# Reading an antibody interface on a Rubrivirga CSD protein

An arginine stands midway along a histidine-rich loop of the target, a CSD domain-containing protein from Rubrivirga. That loop and the neighbouring strands form the site for an antibody Fv. Every structure here is computed, and every verdict on binding is a prediction rather than a measurement.

Target sequence: MIKGTITQFDARRGTGFVRHHRGDHGIPFSLRHAADHDLAHGDAVEFTVRGGKAGVAAHGVRRVRATS

Starting Fv: VH: EVQLQQSGPELVKPGASVKMSCKASGYTFTDYWMHWVKQKPGQGLEWIGYIEPKNGNTKYNEKFKGKATLTSDKSSSTAYMELSSLTSEDSAVYYCARLSLDDYWGQGTLVTVSA VL: DIVMTQSPATLSVTPGDRVSLSCRASQSVYQLLHWYRQKSHESPRLLIKYISFLNSGIPSRFSGSGSGSDFTLSINSVEPEDVGVYYCQNTEQLPYTFGSGTKLEIK

Co-folded model of the target and the binder:
């Protein structure tokens, strides 16, 4: 799983963008393909990249649990 | 149309410094990082680092810390790289590049270090 | 640093041949593996991103596969315009690293 951060999230549409911390661009995602549905801007997440309508999309987006 | 226009070739002496430019057009300069890549003649590609024009933050390949200094000017949409204490090992083509979901490269700046 | 090892160093083929270029990472790069081609006297150009997704305008004869640390770029029918040096690239961690390249030549 690739690790990144949610940089944009539209709760009304259930869509947003994730960014790998070593990249400067957002990869689009939809809650329809996410593993967690209680996601917000700034969340640390993990995901995979798959093909999308306009190129690539993030799938299986889930919040990374903080470790203690 | 996205374009990255780099400054012309440089012929410089060992020990000197050189500063080259990369002028961006066709996109919002502050929205993307600008990367720099070295290619010695007949050799492969080596990542130098990037600058975030929005805030001036940089990351360097450790190999190039102290050698390369990356800056940018938001008002002119131009990224700069300065190479210091030049040696023959610095003779190369240097590219600026926007490496995002798509890629855009400058045409390269040839630096030749000659005694 | 993640070392990207490409093989073969040079590949000489006849137009129409199916070819495969190998790239191996010294540790997992997950899906953050990309392929570039550099033609003589030109800047590099992105062919394939995230292992297998063709960049815009890249012909469908190109494909990418692999996972984790072992990757392949394939051309199912080489054309003369495909001559150049092919580089794989890690963007999983800094420094970004390129492979040493595979030079594709026409016999």
């Amino acid at each position: 799983m690739i690790k990144g951060t949610i940089t944009q999230f539209d709760a009304r549409r259930g869509t947003g963008f994730v960014r790998h911390h070593r990249g400067d661009h957002g990869i689009p995602f939809s809650l329809r393909h996410a593993a967690d549905h209680d996601l917000a801007h700034g969340d640390a997440v993990e995901f995979t990249v798959r093909g999308g309508k306009a190129g690539v999309a993030a799938h299986g987006v889930r919040r990374v649990r903080a470790t203690s | 149309e996205v374009q990255l226009q780099q400054s012309g070739p440089e012929l410089v002496k060992p020990g000197a410094s050189v500063k080259m430019s990369c002028k961006a057009s066709g996109y919002t300069f502050t929205d993307y990082w600008m990367h720099w890549v070295k290619q010695k003649p007949g050799q492969g590609l080596e990542w130098i680092g990037y600058i975030e024009p929005k805030n001036g933050n940089t990351k360097y390949n450790e190999k190039f810390k102290g050698k390369a200094t990356l800056t940018s000017d938001k008002s002119s949409s131009t990224a700069y790289m300065e190479l210091s204490s030049l040696t023959s090992e610095d003779s190369a083509v240097y590219y600026c590049a926007r490496l995002s979901l798509d890629d855009y490269w400058g045409q390269g700046t040839l630096v030749t270090v000659s005694a | 640093d993640i070392v990207m090892t490409q093989s073969p160093a040079t590949l000489s083929v006849t137009p129409g041949d199916r070819v495969s270029l190998s790239c191996r990472a010294s540790q997992s790069v997950y899906q953050l593996l990309h392929w570039y081609r550099q033609k003589s006297h030109e800047s590099p150009r992105l062919l394939i991103k995230y292992i297998s997704f063709l960049n815009s305008g890249i012909p469908s004869r190109f494909s990418g596969s692999g996972s984790g640390s072992d990757f392949t770029l394939s051309i199912n029918s080489v054309e003369p315009e495909d001559v150049g040096v092919y580089y794989c690239q890690n963007t999983e961690q800094l420094p970004y690293t390129f492979g040493s390249g595979t030079k594709l030549e026409i016999k």

HC and LC mark the antibody's heavy and light chains, each numbered sequentially rather than by an antibody scheme. Each step makes substitutions in the template, the best design so far.

## Step 1: LC Gln31 to Val, LC Leu32 to His

Does this variant bind more or less avidly than the template?

Prediction: Far less avidly, so the template stands. In CDR-L1, LC Gln31 packs against target Val49 and hydrogen-bonds to its backbone, while LC Leu32 rests on target Ile2 and His20. Valine cannot make that side-chain bond, and histidine is more polar than leucine. Either could matter, but the variant has no reliable pose to inspect.

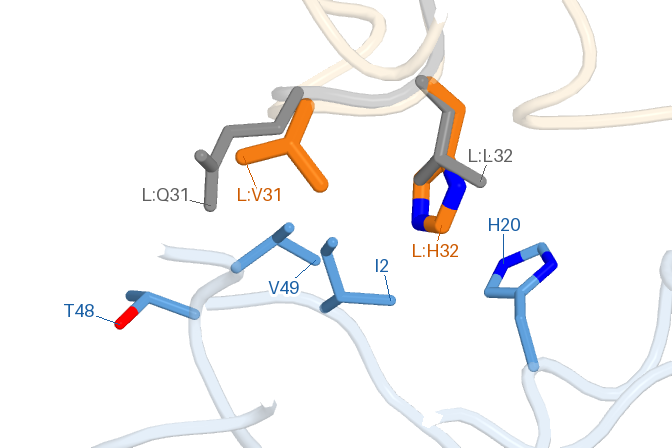
LC Gln31 to Val and LC Leu32 to His, overlaid on the earlier pose near target Ile2, His20, Thr48 and Val49, with old side chains gray, new ones orange and target residues blue. Here and below, any dashes link polar atoms that lie close in one sampled model; the text counts only contacts that most of the models share.

## Step 2: LC Gln31 to Val, LC Phe53 to Glu

Up, down or flat: where does binding go?

Prediction: Sharply down, and both substitutions are dropped. LC Phe53, in CDR-L2, covers target Val49, Arg50, Gly51 and Val56. A charge may suit this largely nonpolar patch poorly, but the pose is again uncertain, and losing LC Gln31 could be enough.

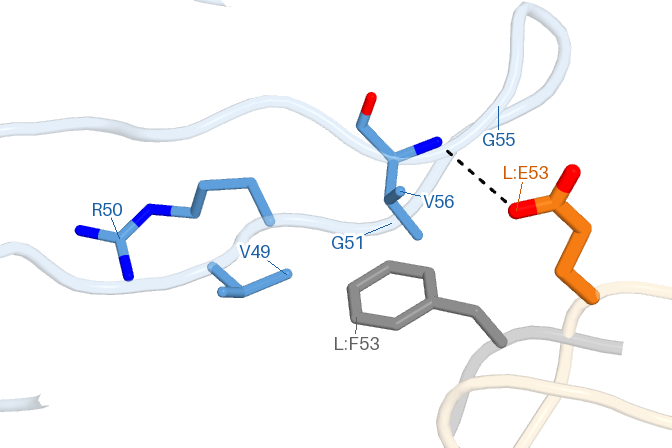
LC Phe53 to Glu near target Val49, Arg50, Gly51 and Val56.

## Step 3: LC Tyr30 to Glu, LC Phe53 to Ile

Is this pair affinity-enhancing, affinity-reducing or neutral?

Prediction: Affinity-enhancing, and it becomes the template. LC Tyr30 in CDR-L1 only grazes target Met1, whereas glutamate hydrogen-bonds to its backbone. LC Ile53 covers the same patch as phenylalanine, suggesting that no ring is needed there. Nearby packing also shifts, with HC Leu101 reaching target Val56. Neither substitution can be credited alone.

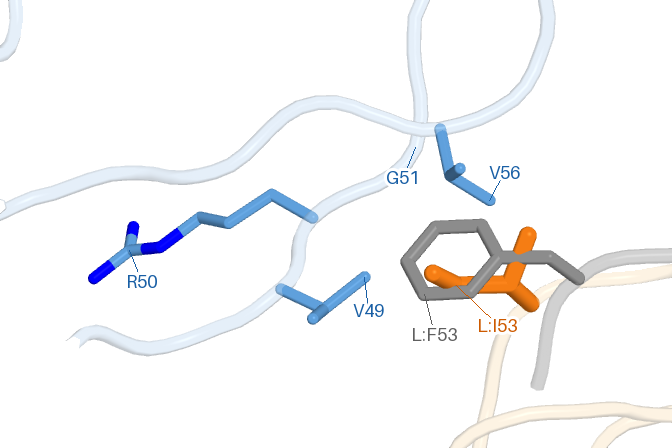
LC Phe53 to Ile beside target Val49, Arg50, Gly51 and Val56.

## Step 4: HC Leu101 to Ser, LC Glu92 to Asp

If built, would this variant beat the template?

Prediction: Probably not; it would fall short and is set aside. In CDR-H3, HC Leu101 spans target His25 and Val56, but serine reaches only His25. In CDR-L3, aspartate loses the salt bridge and backbone hydrogen bond that LC Glu92 makes with target Arg22. LC Tyr50 also loses its bond to target His25. Both new side chains may be too short.

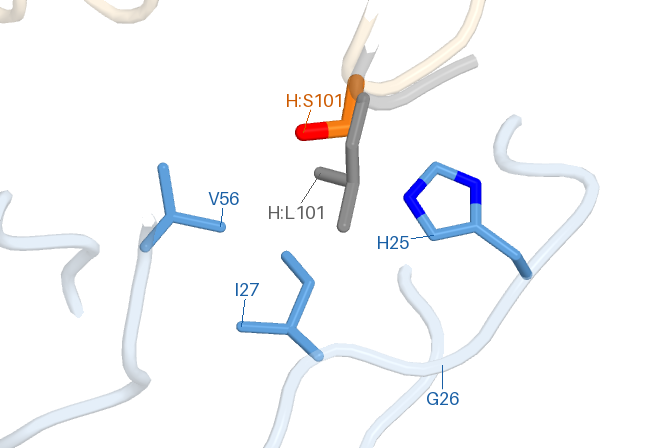
HC Leu101 to Ser near target His25, Ile27 and Val56.

## Step 5: HC Trp33 to Phe

If we make this substitution, do we lose affinity?

Prediction: No, we gain it, and the template now carries HC Phe33. In CDR-H1, tryptophan lies across target Arg22, Gly23 and Asp24, with a backbone hydrogen bond to Asp24. Phenylalanine keeps only the packing on Asp24, but HC His35 now packs against that aspartate and hydrogen-bonds to it. The smaller ring may make room for this polar partner.

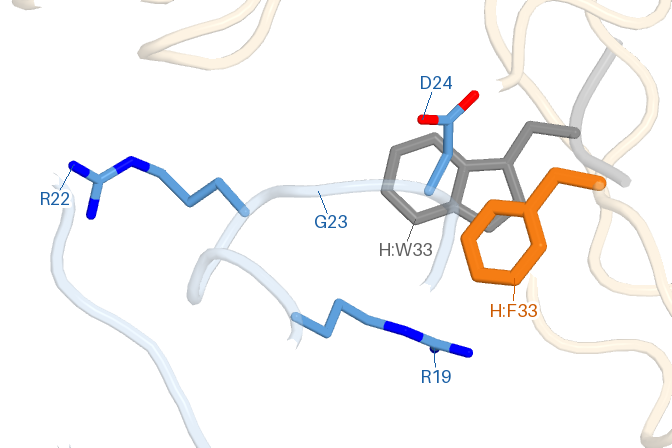
HC Trp33 to Phe beside target Arg22, Gly23 and Asp24.

## Step 6: LC Gln31 to Thr

Which binds more tightly, this variant or the template?

Prediction: The template, by a wide margin. Glutamine packs against target Ile2 and Val49 and bonds to the Val49 backbone, while threonine merely brushes Ile2. LC Glu30 also loses its bond to target Met1. As with valine earlier, a short, branched side chain seems unable to reach the strand.

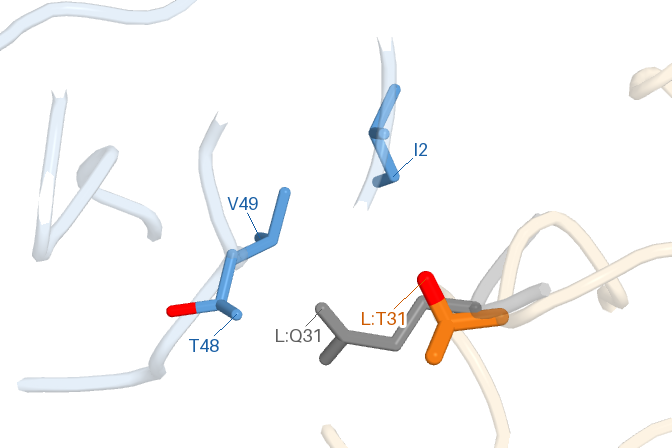
LC Gln31 to Thr near target Ile2, Thr48 and Val49.

## Step 7: LC Glu92 to Asp

Is binding more or less avid with this substitution alone?

Prediction: Less avid, so glutamate stays. LC Glu92 here hydrogen-bonds to target His20 and forms both a salt bridge and a backbone hydrogen bond with target Arg22. Aspartate keeps only the backbone bond. Since the charge is unchanged, the missing methylene probably costs the necessary reach.

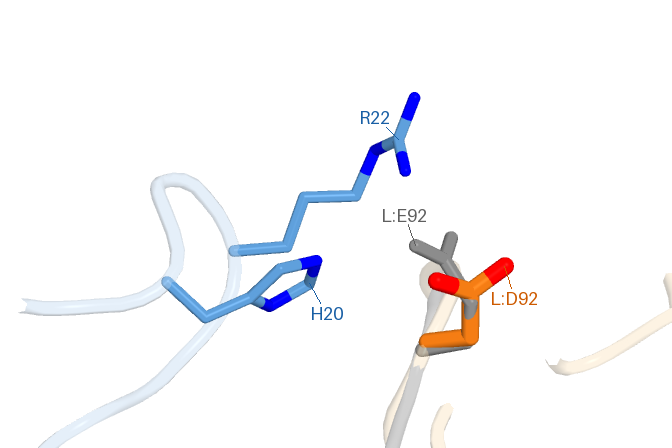
LC Glu92 to Asp near target His20 and Arg22.

## Step 8: HC Phe33 to Tyr

Does binding go up, go down or stay flat?

Prediction: It stays about flat, and phenylalanine is retained. Both rings pack against target Asp24, and the added hydroxyl finds no evident partner.

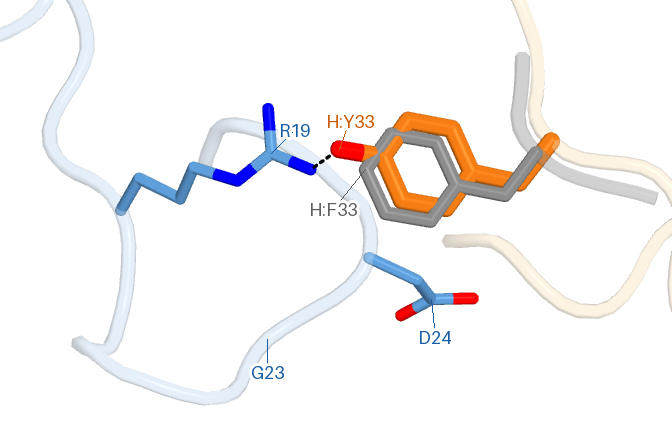
HC Phe33 to Tyr near target Arg19, Gly23 and Asp24.

## Step 9: HC Ser100 to Gly, LC Gln93 to Glu

Would you class this pair as affinity-enhancing, affinity-reducing or neutral?

Prediction: Affinity-enhancing, and both enter the template. In CDR-H3, HC Ser100 packs against target His25, while glycine only skims Asp24 and His25. In CDR-L3, LC Gln93 hardly meets target Arg22, but glutamate forms a salt bridge with it. LC Leu94 also packs against that arginine, while LC Glu92 gives up its bonds to it. The relocated salt bridge may be better placed, though glycine could also contribute.

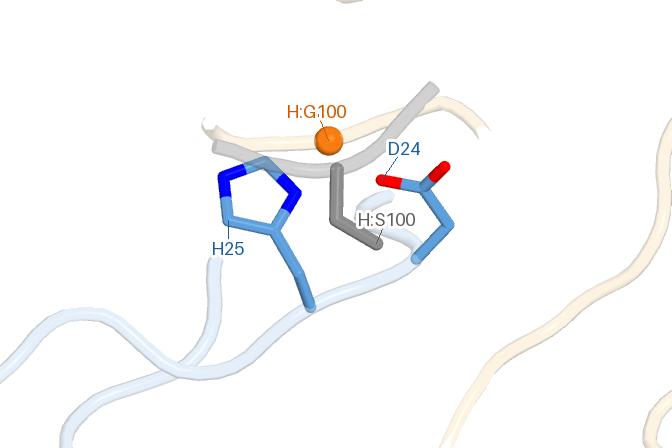
HC Ser100 to Gly beside target Asp24 and His25.

## Step 10: LC Asn55 to Asp

Would this variant outdo the template?

Prediction: Probably not; it would fall short, so asparagine stays. Neither residue at this CDR-L2 position holds a steady contact with the target. The salt bridge from LC Glu93 to target Arg22 disappears, but the local contacts do not explain why.

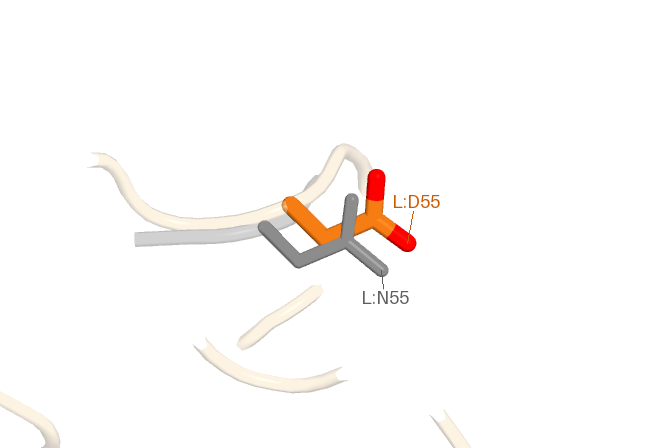
LC Asn55 to Asp, with no target residue close enough to draw.

## Step 11: LC Tyr50 to His, LC Leu94 to Ser

Do these substitutions cost us affinity?

Prediction: Yes, it falls steeply, and the template stands. LC Tyr50 in CDR-L2 hydrogen-bonds to target His25 and packs against Ile27 and Val49, while LC Leu94 lies against target Arg22. Smaller, more polar replacements could weaken both areas, but no dependable pose emerges to show how.

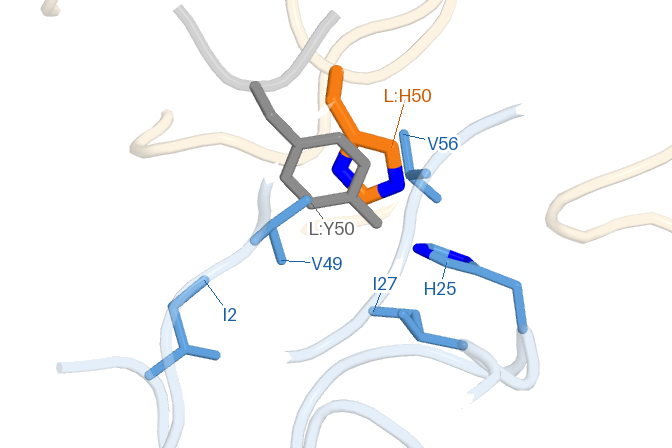
LC Tyr50 to His near target His25, Ile27 and Val49.

## Step 12: HC Gly100 to Ala, LC Thr91 to Pro

Between this variant and the template, which holds the target more tightly?

Prediction: The template, by far. Alanine adds packing against target His25. Proline in CDR-L3, like the threonine it replaces, only brushes target His20 and Arg22, yet neighbouring LC Glu92 loses its hydrogen bond to His20. Proline may distort the loop, or alanine may crowd its site; the pair cannot separate these explanations.

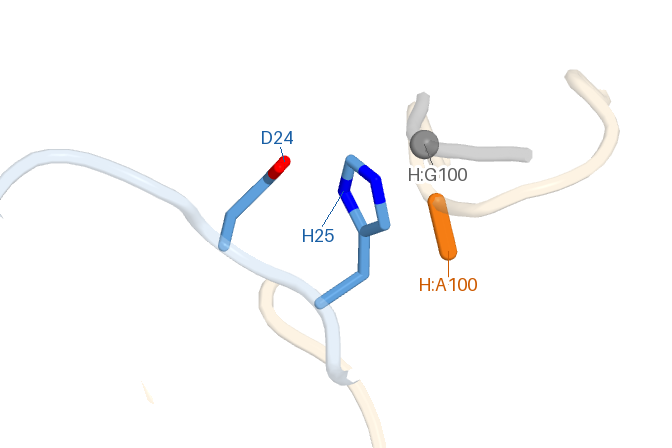
HC Gly100 to Ala beside target Asp24 and His25.

## Step 13: HC Phe33 to Lys, LC Leu32 to Phe

Does this variant bind more avidly or less?

Prediction: Much less avidly, and it is discarded. Lysine still packs against target Asp24 and adds a bond to its backbone, while LC Phe32 meets target Ile2 and His20 as leucine does. Contacts around target Arg22 reshuffle, HC His35 stops packing against Asp24, and LC Glu30 loses its bond to target Met1. Either replacement may be disturbing its neighbours.

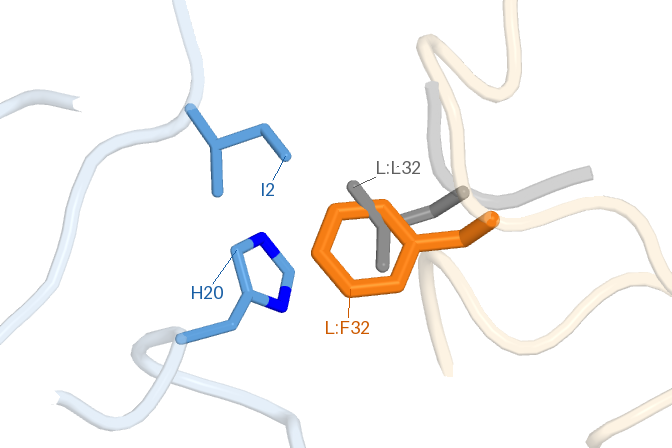
LC Leu32 to Phe beside target Ile2 and His20.

## Step 14: LC Lys49 to Arg

Is the effect on binding up, down or flat?

Prediction: Roughly flat, so lysine remains. At this framework position, both long, basic side chains pack against target Val56, and they appear interchangeable.

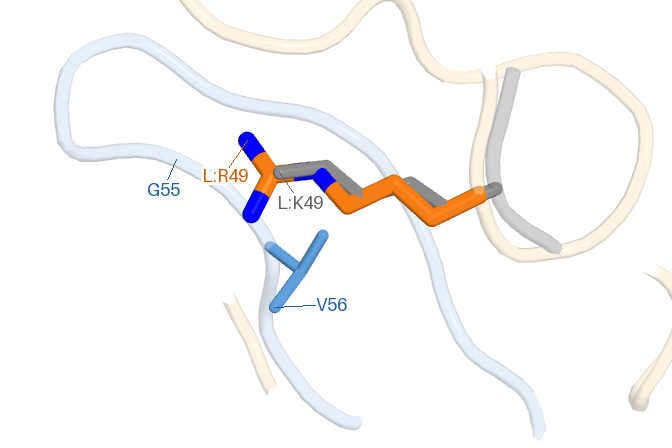
LC Lys49 to Arg near target Gly55 and Val56.

## Step 15: HC Phe33 to Lys, LC Glu30 to Arg

Is this combination affinity-enhancing, affinity-reducing or neutral?

Prediction: Strongly affinity-reducing, and neither is kept. HC Lys33 retains packing against target Asp24 and bonds to the backbone of Arg22 and Gly23. LC Arg30 preserves the bond to target Met1 but sits against the like-charged target Lys3. LC Glu93 loses its salt bridge to Arg22. Repulsion is plausible, although HC Lys33 is also shared with the poor variant in step 13.

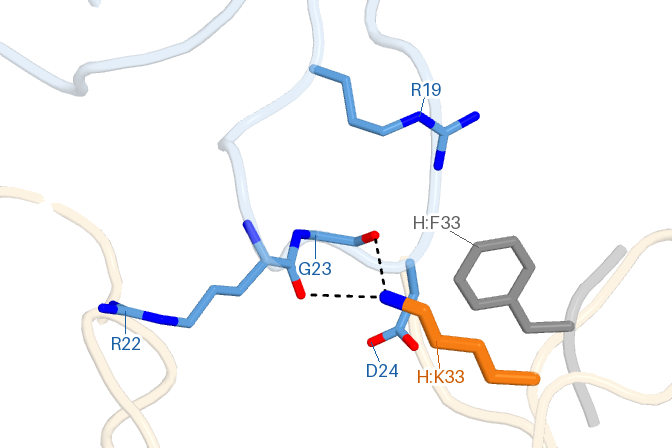
HC Phe33 to Lys near target Arg22, Gly23 and Asp24.

## Step 16: HC Phe33 to Met, LC Tyr96 to Gly

Would this variant, once made, bind better than the template?

Prediction: Probably not; it would fall far short, and the template stands. Methionine keeps the packing against target Asp24. In CDR-L3, LC Tyr96 hydrogen-bonds to the backbone of target Arg22, whereas glycine makes no lasting contact. Losing tyrosine is the more visible explanation, but methionine is not tested alone.

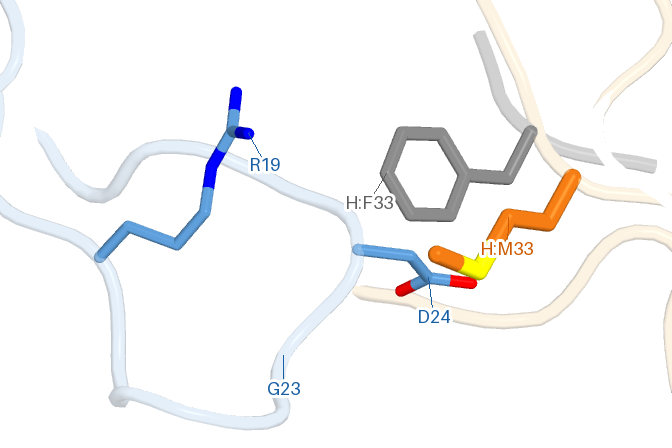
HC Phe33 to Met near target Arg19, Gly23 and Asp24.

## The resulting design

The best design is the template from step 9, carrying HC Trp33 to Phe, HC Ser100 to Gly, LC Tyr30 to Glu, LC Phe53 to Ile and LC Gln93 to Glu. It is predicted to bind far better than the start, with a confidently modelled interface.

Final Fv: VH: EVQLQQSGPELVKPGASVKMSCKASGYTFTDYFMHWVKQKPGQGLEWIGYIEPKNGNTKYNEKFKGKATLTSDKSSSTAYMELSSLTSEDSAVYYCARLGLDDYWGQGTLVTVSA VL: DIVMTQSPATLSVTPGDRVSLSCRASQSVEQLLHWYRQKSHESPRLLIKYISILNSGIPSRFSGSGSGSDFTLSINSVEPEDVGVYYCQNTEELPYTFGSGTKLEIK

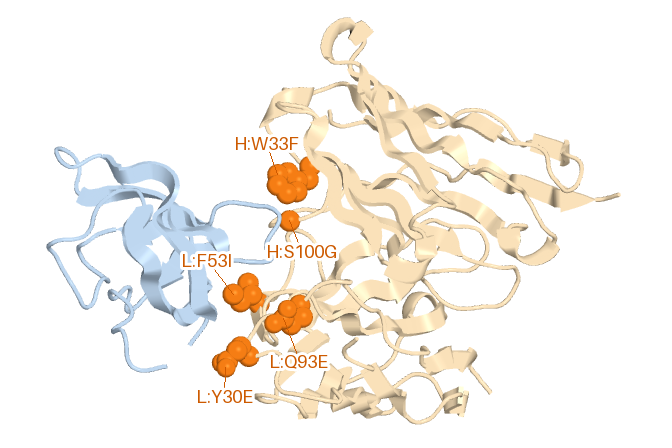
The final complex, with the target pale blue, the binder pale orange and side chains that differ from the start as orange spheres.

## What this target wants

Along the target's loop, the predictions favor long acidic side chains: LC Glu92 bonding to His20 and LC Glu93 pairing with Arg22, supported by LC Leu94 and LC Tyr96. At target Asp24, they favor phenylalanine or tyrosine at HC 33, with HC His35 supplying a hydrogen bond. The best design also has HC Gly100 beside this loop.

On the strands, they favor LC Gln31 reaching the backbone of target Val49, and LC Tyr50 linking His25 with Ile27 and Val49. LC Leu32, LC Ile53 and HC Leu101 provide nonpolar packing around target Ile2 and Val56, while LC Glu30 bonds to target Met1. Lysine or arginine serves at LC 49.

The clearest things to avoid, each predicted from a single substitution, are shortening LC Gln31 or LC Glu92 and placing aspartate at LC 55. Paired substitutions argue more tentatively against positive charge at HC 33 or LC 30, proline at LC 91, replacing LC Leu32, and trimming HC Leu101, LC Tyr50, LC Leu94 or LC Tyr96.